Side-chain swaps in a minibinder against a death-on-curing toxin

The target is a type II toxin-antitoxin system death-on-curing family toxin from Bacteroidota.

Target sequence: MFSLEDVILYHDKAIELYGGSRGIRDYGLLDAALHRPWQTFGGEDLYPGCFEKAAAIAESVILNHPFIDGNKRTAFLLCEALLENSNYTINEETDVIYDFLIGYLWEN

Starting binder sequence: MRKKIDFDKLSIRVETLLLVLAAMVRVRADKEDLKELEKLADEFEEAEEEDDEEKEEELVEKGKKILKKNGIKMPAKIVAAAFMFVNYVLKN

Predicted starting complex, target first:
């Protein structure tokens, strides 16, 4: 879905909005991150829902750290872009997320 | 009942999910309601600094109502975490 050019434009926007240094630290890790949401296994999407795809690209950008700066902020803008263009049911995808977060953050 | 969250110690998975939820709110809520949610988050930070738990609960309920108006059924505990996280992430 995202081209390398698209992701670089979102990085540039993140730097313009929030500061920091432009630049790609590792092109291979960037390429891997942008393709992850659309990976398949046995002919099936590994991340079939838009929230799952948004989480996959955000996690990959944060973990792979492909940019010099603005990795979290770029991840945020990519999530926005992905969700903005998606037709989704909030309750279906968010309830699992809420249960996990409550258990992690509040029930220990 | 209130618990202090250490955002510096969050796993990448949890930080990612909070980011996705924040992005969802920005996409689904209208501009006026987003500005009000941001104002509530600022007030929530002030209430935290003053240890005013009653104000924290009031602000969370206001946020929850605004989110529900925009089709987002977010539990109060998640609204509280989101208020805390937005202020943390944008400053770092």
């Amino acid at each position: 879905m995202f081209s390398l050019e698209d992701v670089i434009l979102y990085h540039d926007k993140a730097i313009e909005l929030y500061g920091g240094s432009r630049g790609i630290r590792d092109y291979g890790l960037l390429d891997a991150a942008l393709h992850r949401p659309w990976q398949t296994f046995g002919g099936e999407d590994l991340y079939p829902g838009c929230f799952e795809k948004a989480a996959a690209i955000a996690e990959s950008v944060i973990l792979n750290h492909p940019f010099i700066d603005g990795n979290k902020r770029t991840a945020f803008l990519l999530c926005e872009a992905l969700l903005e263009n998606s037709n989704y049911t909030i309750n279906e995808e968010t309830d699992v997320i809420y249960d996990f977060l409550i258990g992690y953050l509040w029930e220990n | 009942m209130r618990k202090k969250i250490d955002f510096d110690k969050l796993s990448i998975r949890v930080e990612t999910l909070l980011l996705v939820l924040a992005a969802m709110v920005r996409v689904r809520a209208d501009k006026e309601d987003l500005k009000e949610l941001e104002k509530l988050a600022d007030e929530f930070e002030e209430a935290e600094e003053e240890d005013d738990e009653e104000k924290e609960e009031e602000l969370v309920e206001k946020g929850k109502k605004i989110l529900k108006k925009n089709g987002i059924k977010m539990p109060a505990k998640i609204v509280a975490a989101a208020f805390m996280f937005v202020n943390y992430v944008l400053k770092n």

All structures and binding effects here are predictions, not measurements, and may be mistaken.

Problem. Round 1 makes L17G+N92P in the starting binder, the first parent. Leu17, in its first helix, packs against the target's Ile97, Phe100 and Leu101, while the loop residue Asn92 grazes the target's Arg73. What do these swaps do?

Solution. Predicted stability is about the same. Gly17 only brushes Ile97 and Leu101, and Pro92 still grazes Arg73. The contacts do not explain why losing this packing costs so little.

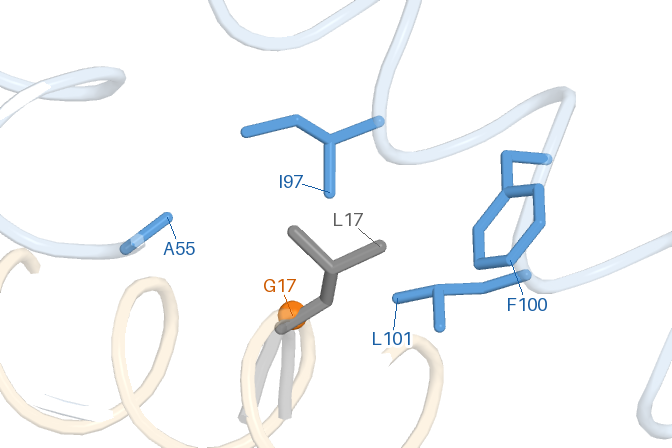
L17G near the target's Ile97, Phe100 and Leu101, with the old side chain gray, the new one orange and target residues blue. Only one of the repeated predictions is pictured each time, with dashes for its possible hydrogen bonds; the text follows the consensus of the predictions, so the two can differ.

Problem. Round 2 tries V89I in the binder's fourth helix, where Val89 has no steady target contact. Does an extra carbon matter?

Solution. The swap is predicted to leave the complex about as stable. Ile89 reaches the target's Lys72, but this contact apparently adds little.

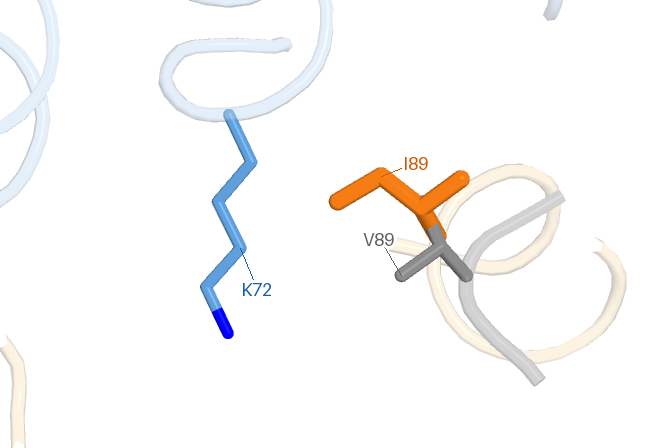
V89I beside the target's Lys72.

Problem. The binder's Arg28, in the first helix, rests on the target's Ile90. What follows from R28Q?

Solution. No real change is predicted. Gln28 packs on the target's Thr89 and hydrogen-bonds to the Ile90 backbone, so a neutral polar group seems to serve as well as a charge.

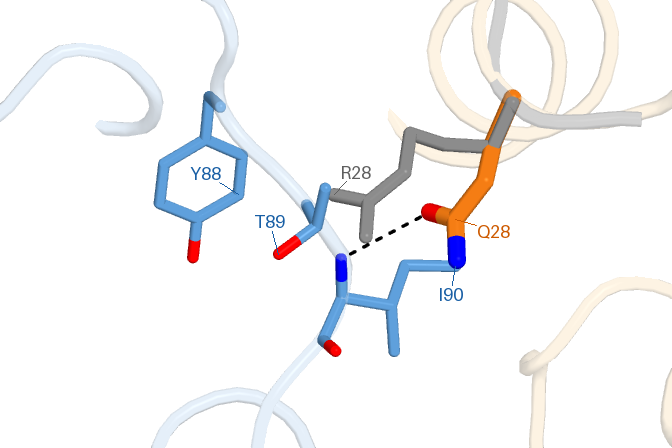
R28Q with the target's Tyr88, Thr89 and Ile90.

Problem. Round 4 makes L17F+N92Q, replacing the binder leucine that lies on the target's Ile97, Phe100 and Leu101 and the asparagine near its Arg73. How does the pair fare?

Solution. It is predicted neither to stabilize nor to destabilize the complex. Phe17 keeps the leucine's partners, and Gln92 forms a backbone hydrogen bond with Arg73. Taken with round 1, this suggests that position 17 tolerates very different sizes.

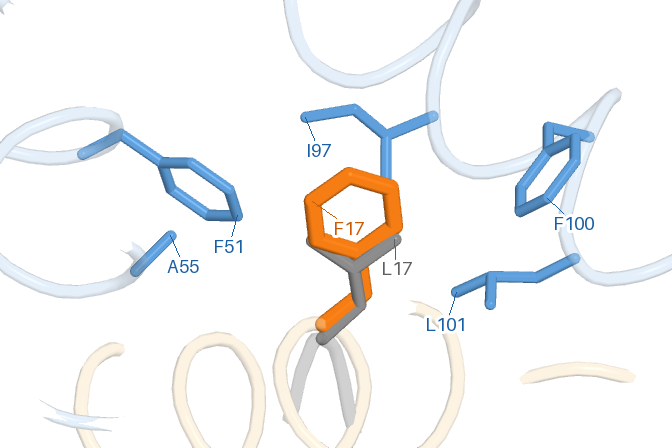
L17F among the target's Phe51, Ala55, Ile97, Phe100 and Leu101.

Problem. Ile72, in a binder loop, lightly touches the target's Ile90 and Tyr98. What does I72V do?

Solution. The complex is predicted to be about as stable as before. Val72 makes the same faint contacts, so the missing carbon was probably doing little.

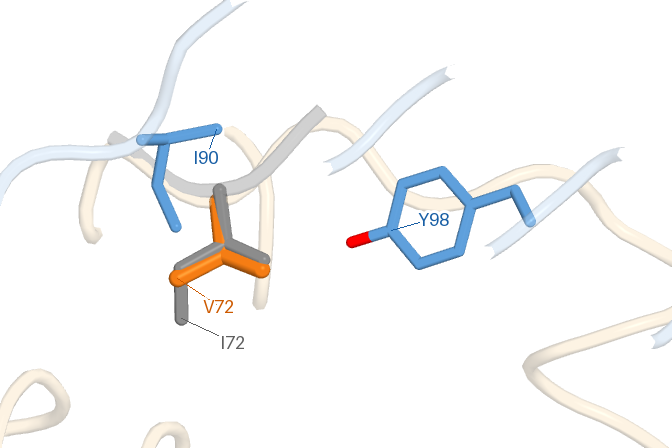
I72V near the target's Ile90 and Tyr98.

Problem. Round 6 applies V20F+R26E to the binder's first helix. Val20 sits against the target's Phe51, Ala54 and Ala55, while Arg26 lies on its Phe76 and forms a salt bridge with its Glu80. What is the effect?

Solution. The pair is predicted to destabilize the complex greatly, and no reliable bound arrangement emerges. A phenyl ring may overfill the valine's site, and Glu26 may repel Glu80, but the blame cannot be divided.

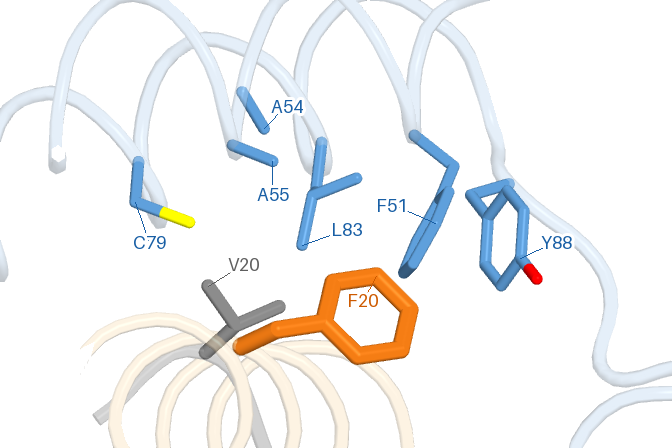
V20F with the target's Phe51, Ala54, Ala55, Cys79, Leu83 and Tyr88.

Problem. The binder's Leu10, in a loop, skims the target's Tyr104 and Leu105, and its first-helix Val27 packs against the target's Glu80, Leu83 and Glu84. How does L10I+V27L compare with the parent?

Solution. These swaps are predicted to destabilize the complex. Ile10 settles on Tyr104 and Leu27 keeps the valine's partners, but the binder's Ala23 loses the target's Phe76. The longer leucine may nudge the helix away, though neither swap is tested alone.

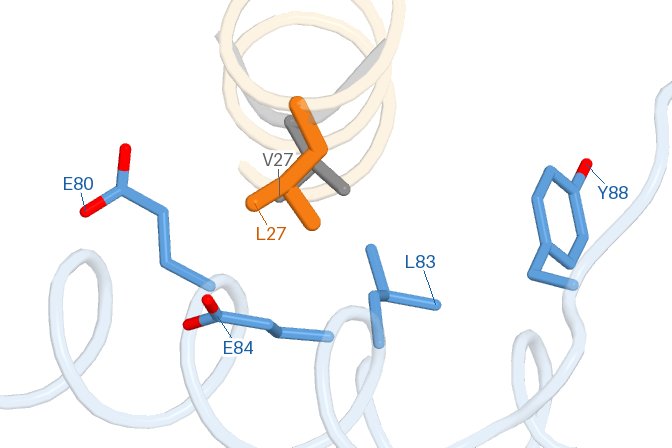
V27L against the target's Glu80, Leu83, Glu84 and Tyr88.

Problem. Ile12, early in the binder's first helix, packs on the target's Leu63. What comes of I12H?

Solution. Predicted stability hardly moves. His12 only brushes the target's Glu59 and Leu63, suggesting that close hydrophobic packing here is dispensable.

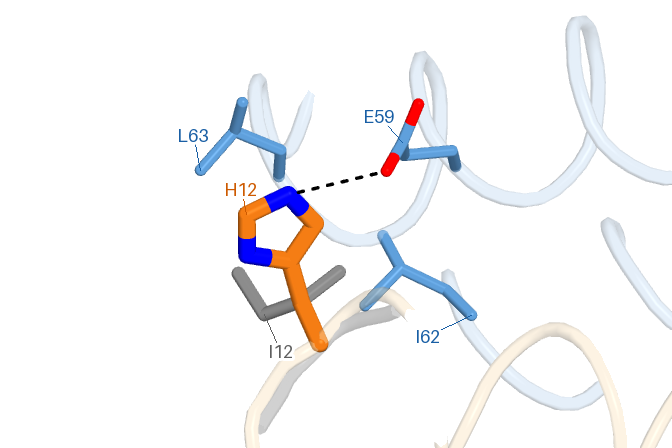
I12H near the target's Glu59, Ile62 and Leu63.

Problem. Round 9 makes T16L+L19W in the same helix. The binder's Thr16 contacts the target's Ala55, Ala58 and Glu59, and its Leu19 contacts the target's Phe76. What does the added bulk do?

Solution. It is predicted to destabilize the complex. Leu16 loses Ala55, while Trp19 spreads over the target's Ile62, Lys72 and Phe76. The binder's Glu15 loses its salt bridge to Lys72, perhaps crowded out by the ring, although either swap could cause the decline.

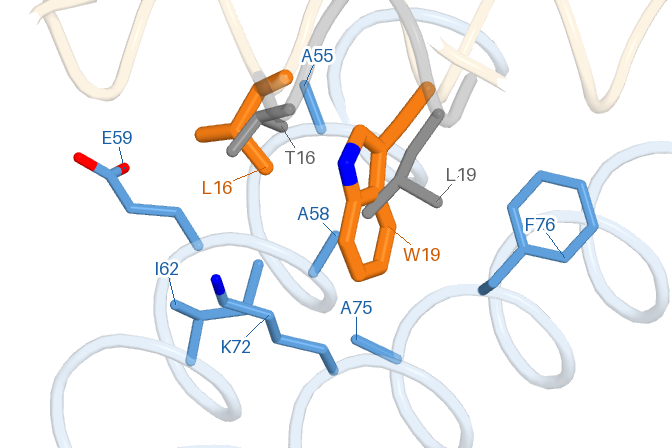
T16L+L19W with the target's Ala55, Ala58, Glu59, Ile62, Lys72 and Phe76.

Problem. The binder's first-helix Ala23 packs against the target's Phe76, Cys79 and Glu80, and its Asn92 grazes the target's Arg73. What happens with A23L+N92I?

Solution. A large destabilization is predicted. Leu23 retains only Phe76, Ile92 has no steady contact, and the binder's Arg26 and Val27 lose some packing. Since position 92 accepted other swaps, the likelier cause is leucine prying apart a close fit, though this is not isolated.

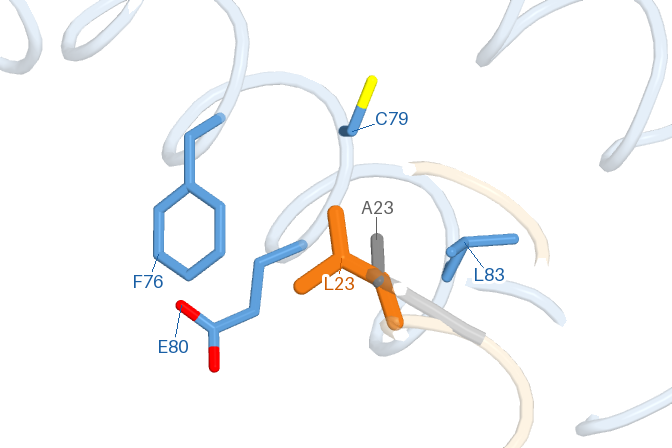
A23L facing the target's Phe76, Cys79, Glu80 and Leu83.

Problem. Round 11 tries V14A+D30S. The binder's first-helix Val14 lies on the target's Phe100 and Tyr104, while Asp30, in a binder loop, has no steady target contact. How does the complex respond?

Solution. The pair is predicted to stabilize the complex, and this design becomes the parent. Ala14 keeps only Tyr104, but the binder's Leu10 and Ser11 now pack on that ring too. Alanine suits helices and may allow a closer approach. Ser30 makes no steady contact, yet could share the credit.

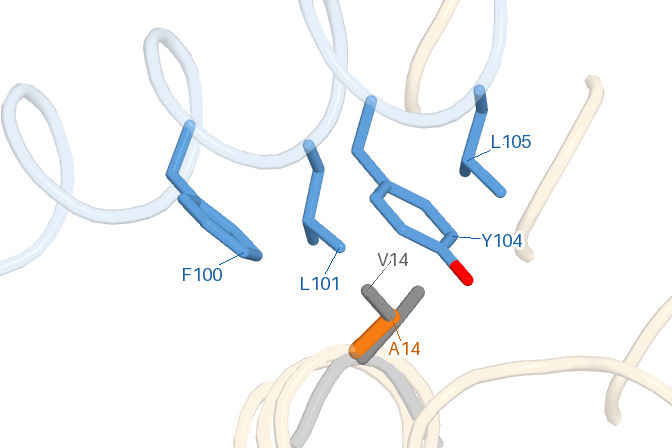
V14A with the target's Phe100, Leu101, Tyr104 and Leu105.

Problem. The binder's Ala14 touches the target's Tyr104, and its neighbor Glu15 packs on the target's Lys72 and forms a salt bridge with it. What does A14S+E15F change?

Solution. The prediction is essentially level with the parent. Ser14 stays on Tyr104, and Phe15 packs against the target's Ile62 and Lys72. Nonpolar contact may make up for the lost charge pair.

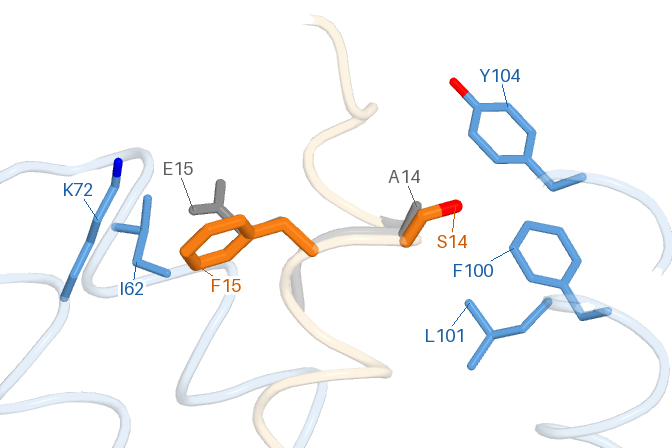
A14S+E15F with the target's Ile62, Lys72, Phe100, Leu101 and Tyr104.

Problem. Val86, in the binder's fourth helix, makes no steady contact with the target. What does V86K bring?

Solution. This swap is predicted to stabilize the complex greatly and is carried into the new parent. Lys86 reaches the target's Phe76, where its long carbon chain can cover the ring. Elsewhere, the binder's Lys3 gains a hydrogen bond to the backbone of the target's Tyr104, and its Met24 meets the target's Leu83. Other contacts are lost, so the size of the gain is only partly explained.

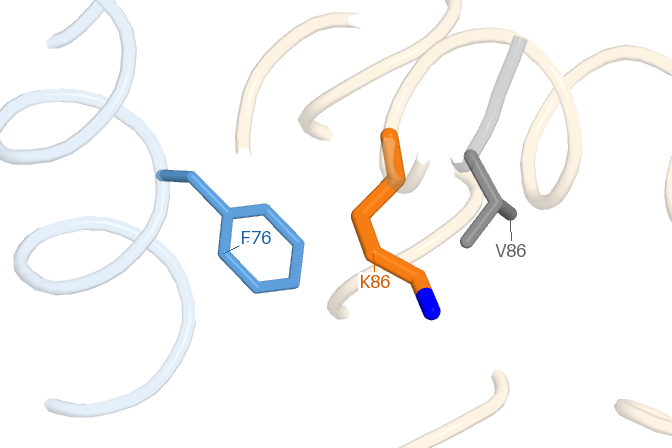
V86K beside the target's Phe76.

Problem. The binder's Ile78, also in the fourth helix, packs against the target's Tyr98, Leu101 and Ile102. How does I78Y fare?

Solution. Tyrosine is predicted to destabilize the complex. It keeps Ile102 and reaches the target's Trp106 but gives up Tyr98 and Leu101, and the binder's Lys3, Leu10 and Ser11 lose contacts with the target's Tyr104. The ring probably cannot fit where the compact isoleucine does.

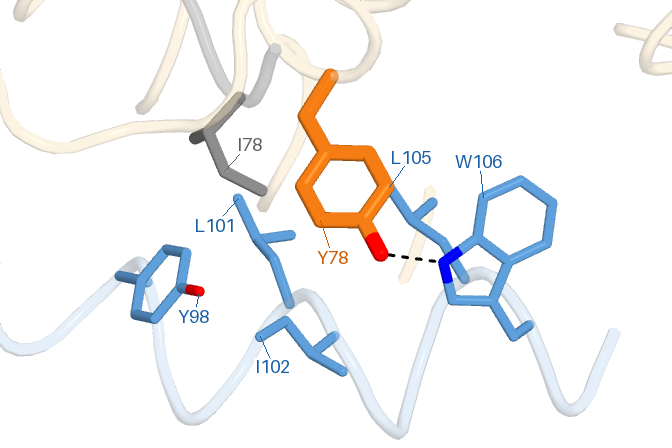
I78Y with the target's Tyr98, Leu101, Ile102, Leu105 and Trp106.

Problem. Ala22, in the binder's first helix, makes only glancing contact with the target's Phe76. Does A22S make a difference?

Solution. Little or none is predicted. Ser22 also skims Phe76, although the binder's Ala23 loses its packing there. The position seems peripheral enough to accept a hydroxyl.

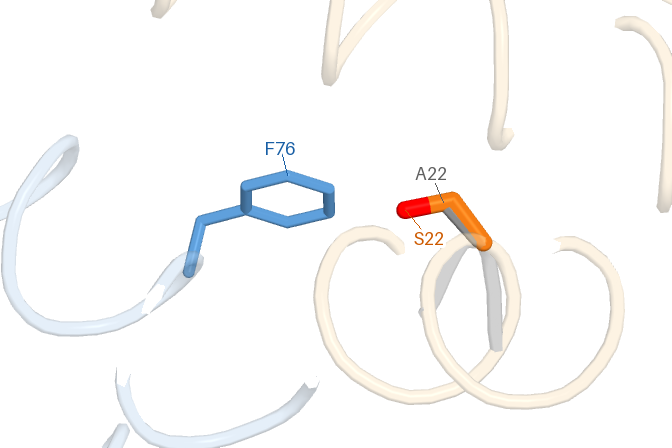
A22S near the target's Phe76.

Problem. The binder's first-helix Leu18 packs on the target's Leu101 and Leu105. What results from the isomeric swap L18I?

Solution. It is predicted to destabilize the complex severely. Ile18 holds Leu101 but loses Leu105, and the binder's Lys3 and Met24 lose hydrogen bonds to the target. Isoleucine branches nearer the backbone, which may shorten its reach and shift the helix.

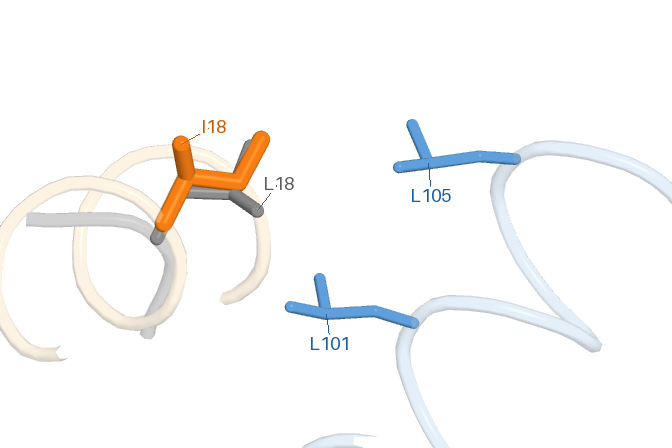
L18I against the target's Leu101 and Leu105.

Problem. Round 17 makes E15K+A81K. The binder's Glu15 forms a salt bridge with the target's Lys72, and its fourth-helix Ala81 packs on the target's Trp106. What do the lysines do?

Solution. Together they are predicted to destabilize the complex. Lys15 hardly touches Lys72, Lys81 has no steady contact, and the binder's Lys3 and Ile5 leave Trp106. Since phenylalanine was tolerated at 15, charge repulsion or disruption around Trp106 is a likelier cause than the lost bridge alone.

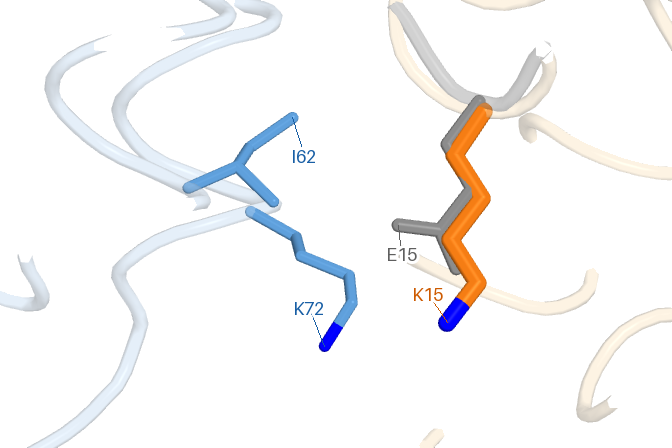
E15K near the target's Ile62 and Lys72.

Problem. The binder's Arg26 lies on the target's Phe76 and pairs with its Glu80. What does R26L do alone?

Solution. The model predicts that it destabilizes the complex. Leu26 still packs on Phe76 but cannot form the salt bridge, and the binder's Ala23 and Lys73 also lose contacts. The charge pair probably matters, consistent with round 6.

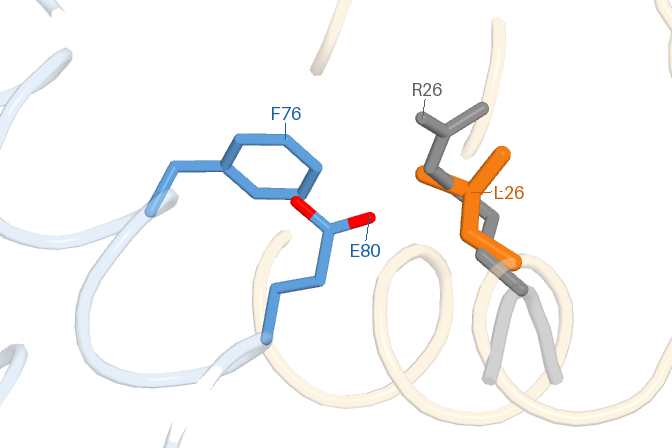
R26L with the target's Phe76 and Glu80.

The best design comes from round 13. It carries V14A+D30S+V86K and is predicted to form a much more stable complex than the starting binder.

Final binder sequence: MRKKIDFDKLSIRAETLLLVLAAMVRVRASKEDLKELEKLADEFEEAEEEDDEEKEEELVEKGKKILKKNGIKMPAKIVAAAFMFKNYVLKN

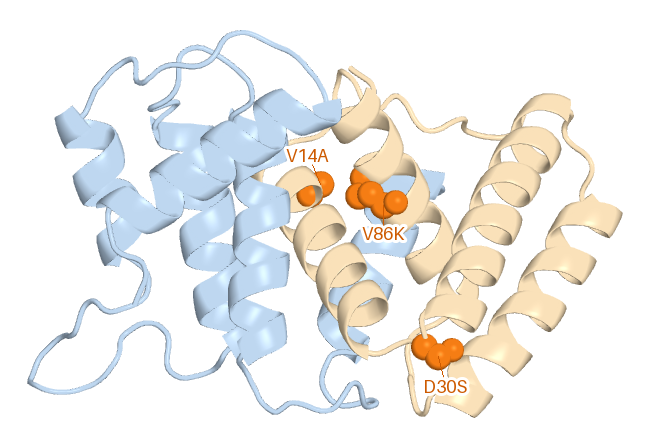
The final complex, with the target pale blue, the binder pale orange and the side chains changed from the start as orange spheres.

The predictions favor a binder whose first helix fits closely, supported by its fourth. They favor leucine at binder position 18 and isoleucine at 78 for the hydrophobic patch around the target's Leu101, arginine at 26 to pair with the target's Glu80, and lysine at 86 to reach the target's Phe76. On the less certain evidence of paired swaps, they prefer small side chains at binder positions 14, 20 and 23, and the original Thr16, Leu19, Val27 and Ala81. Binder positions 12, 17, 22, 28, 72 and 89 appear tolerant of the swaps tried. The changes to avoid are extra bulk at snug sites, branching near the backbone at 18, and probably like charges facing the target's Lys72 or Glu80.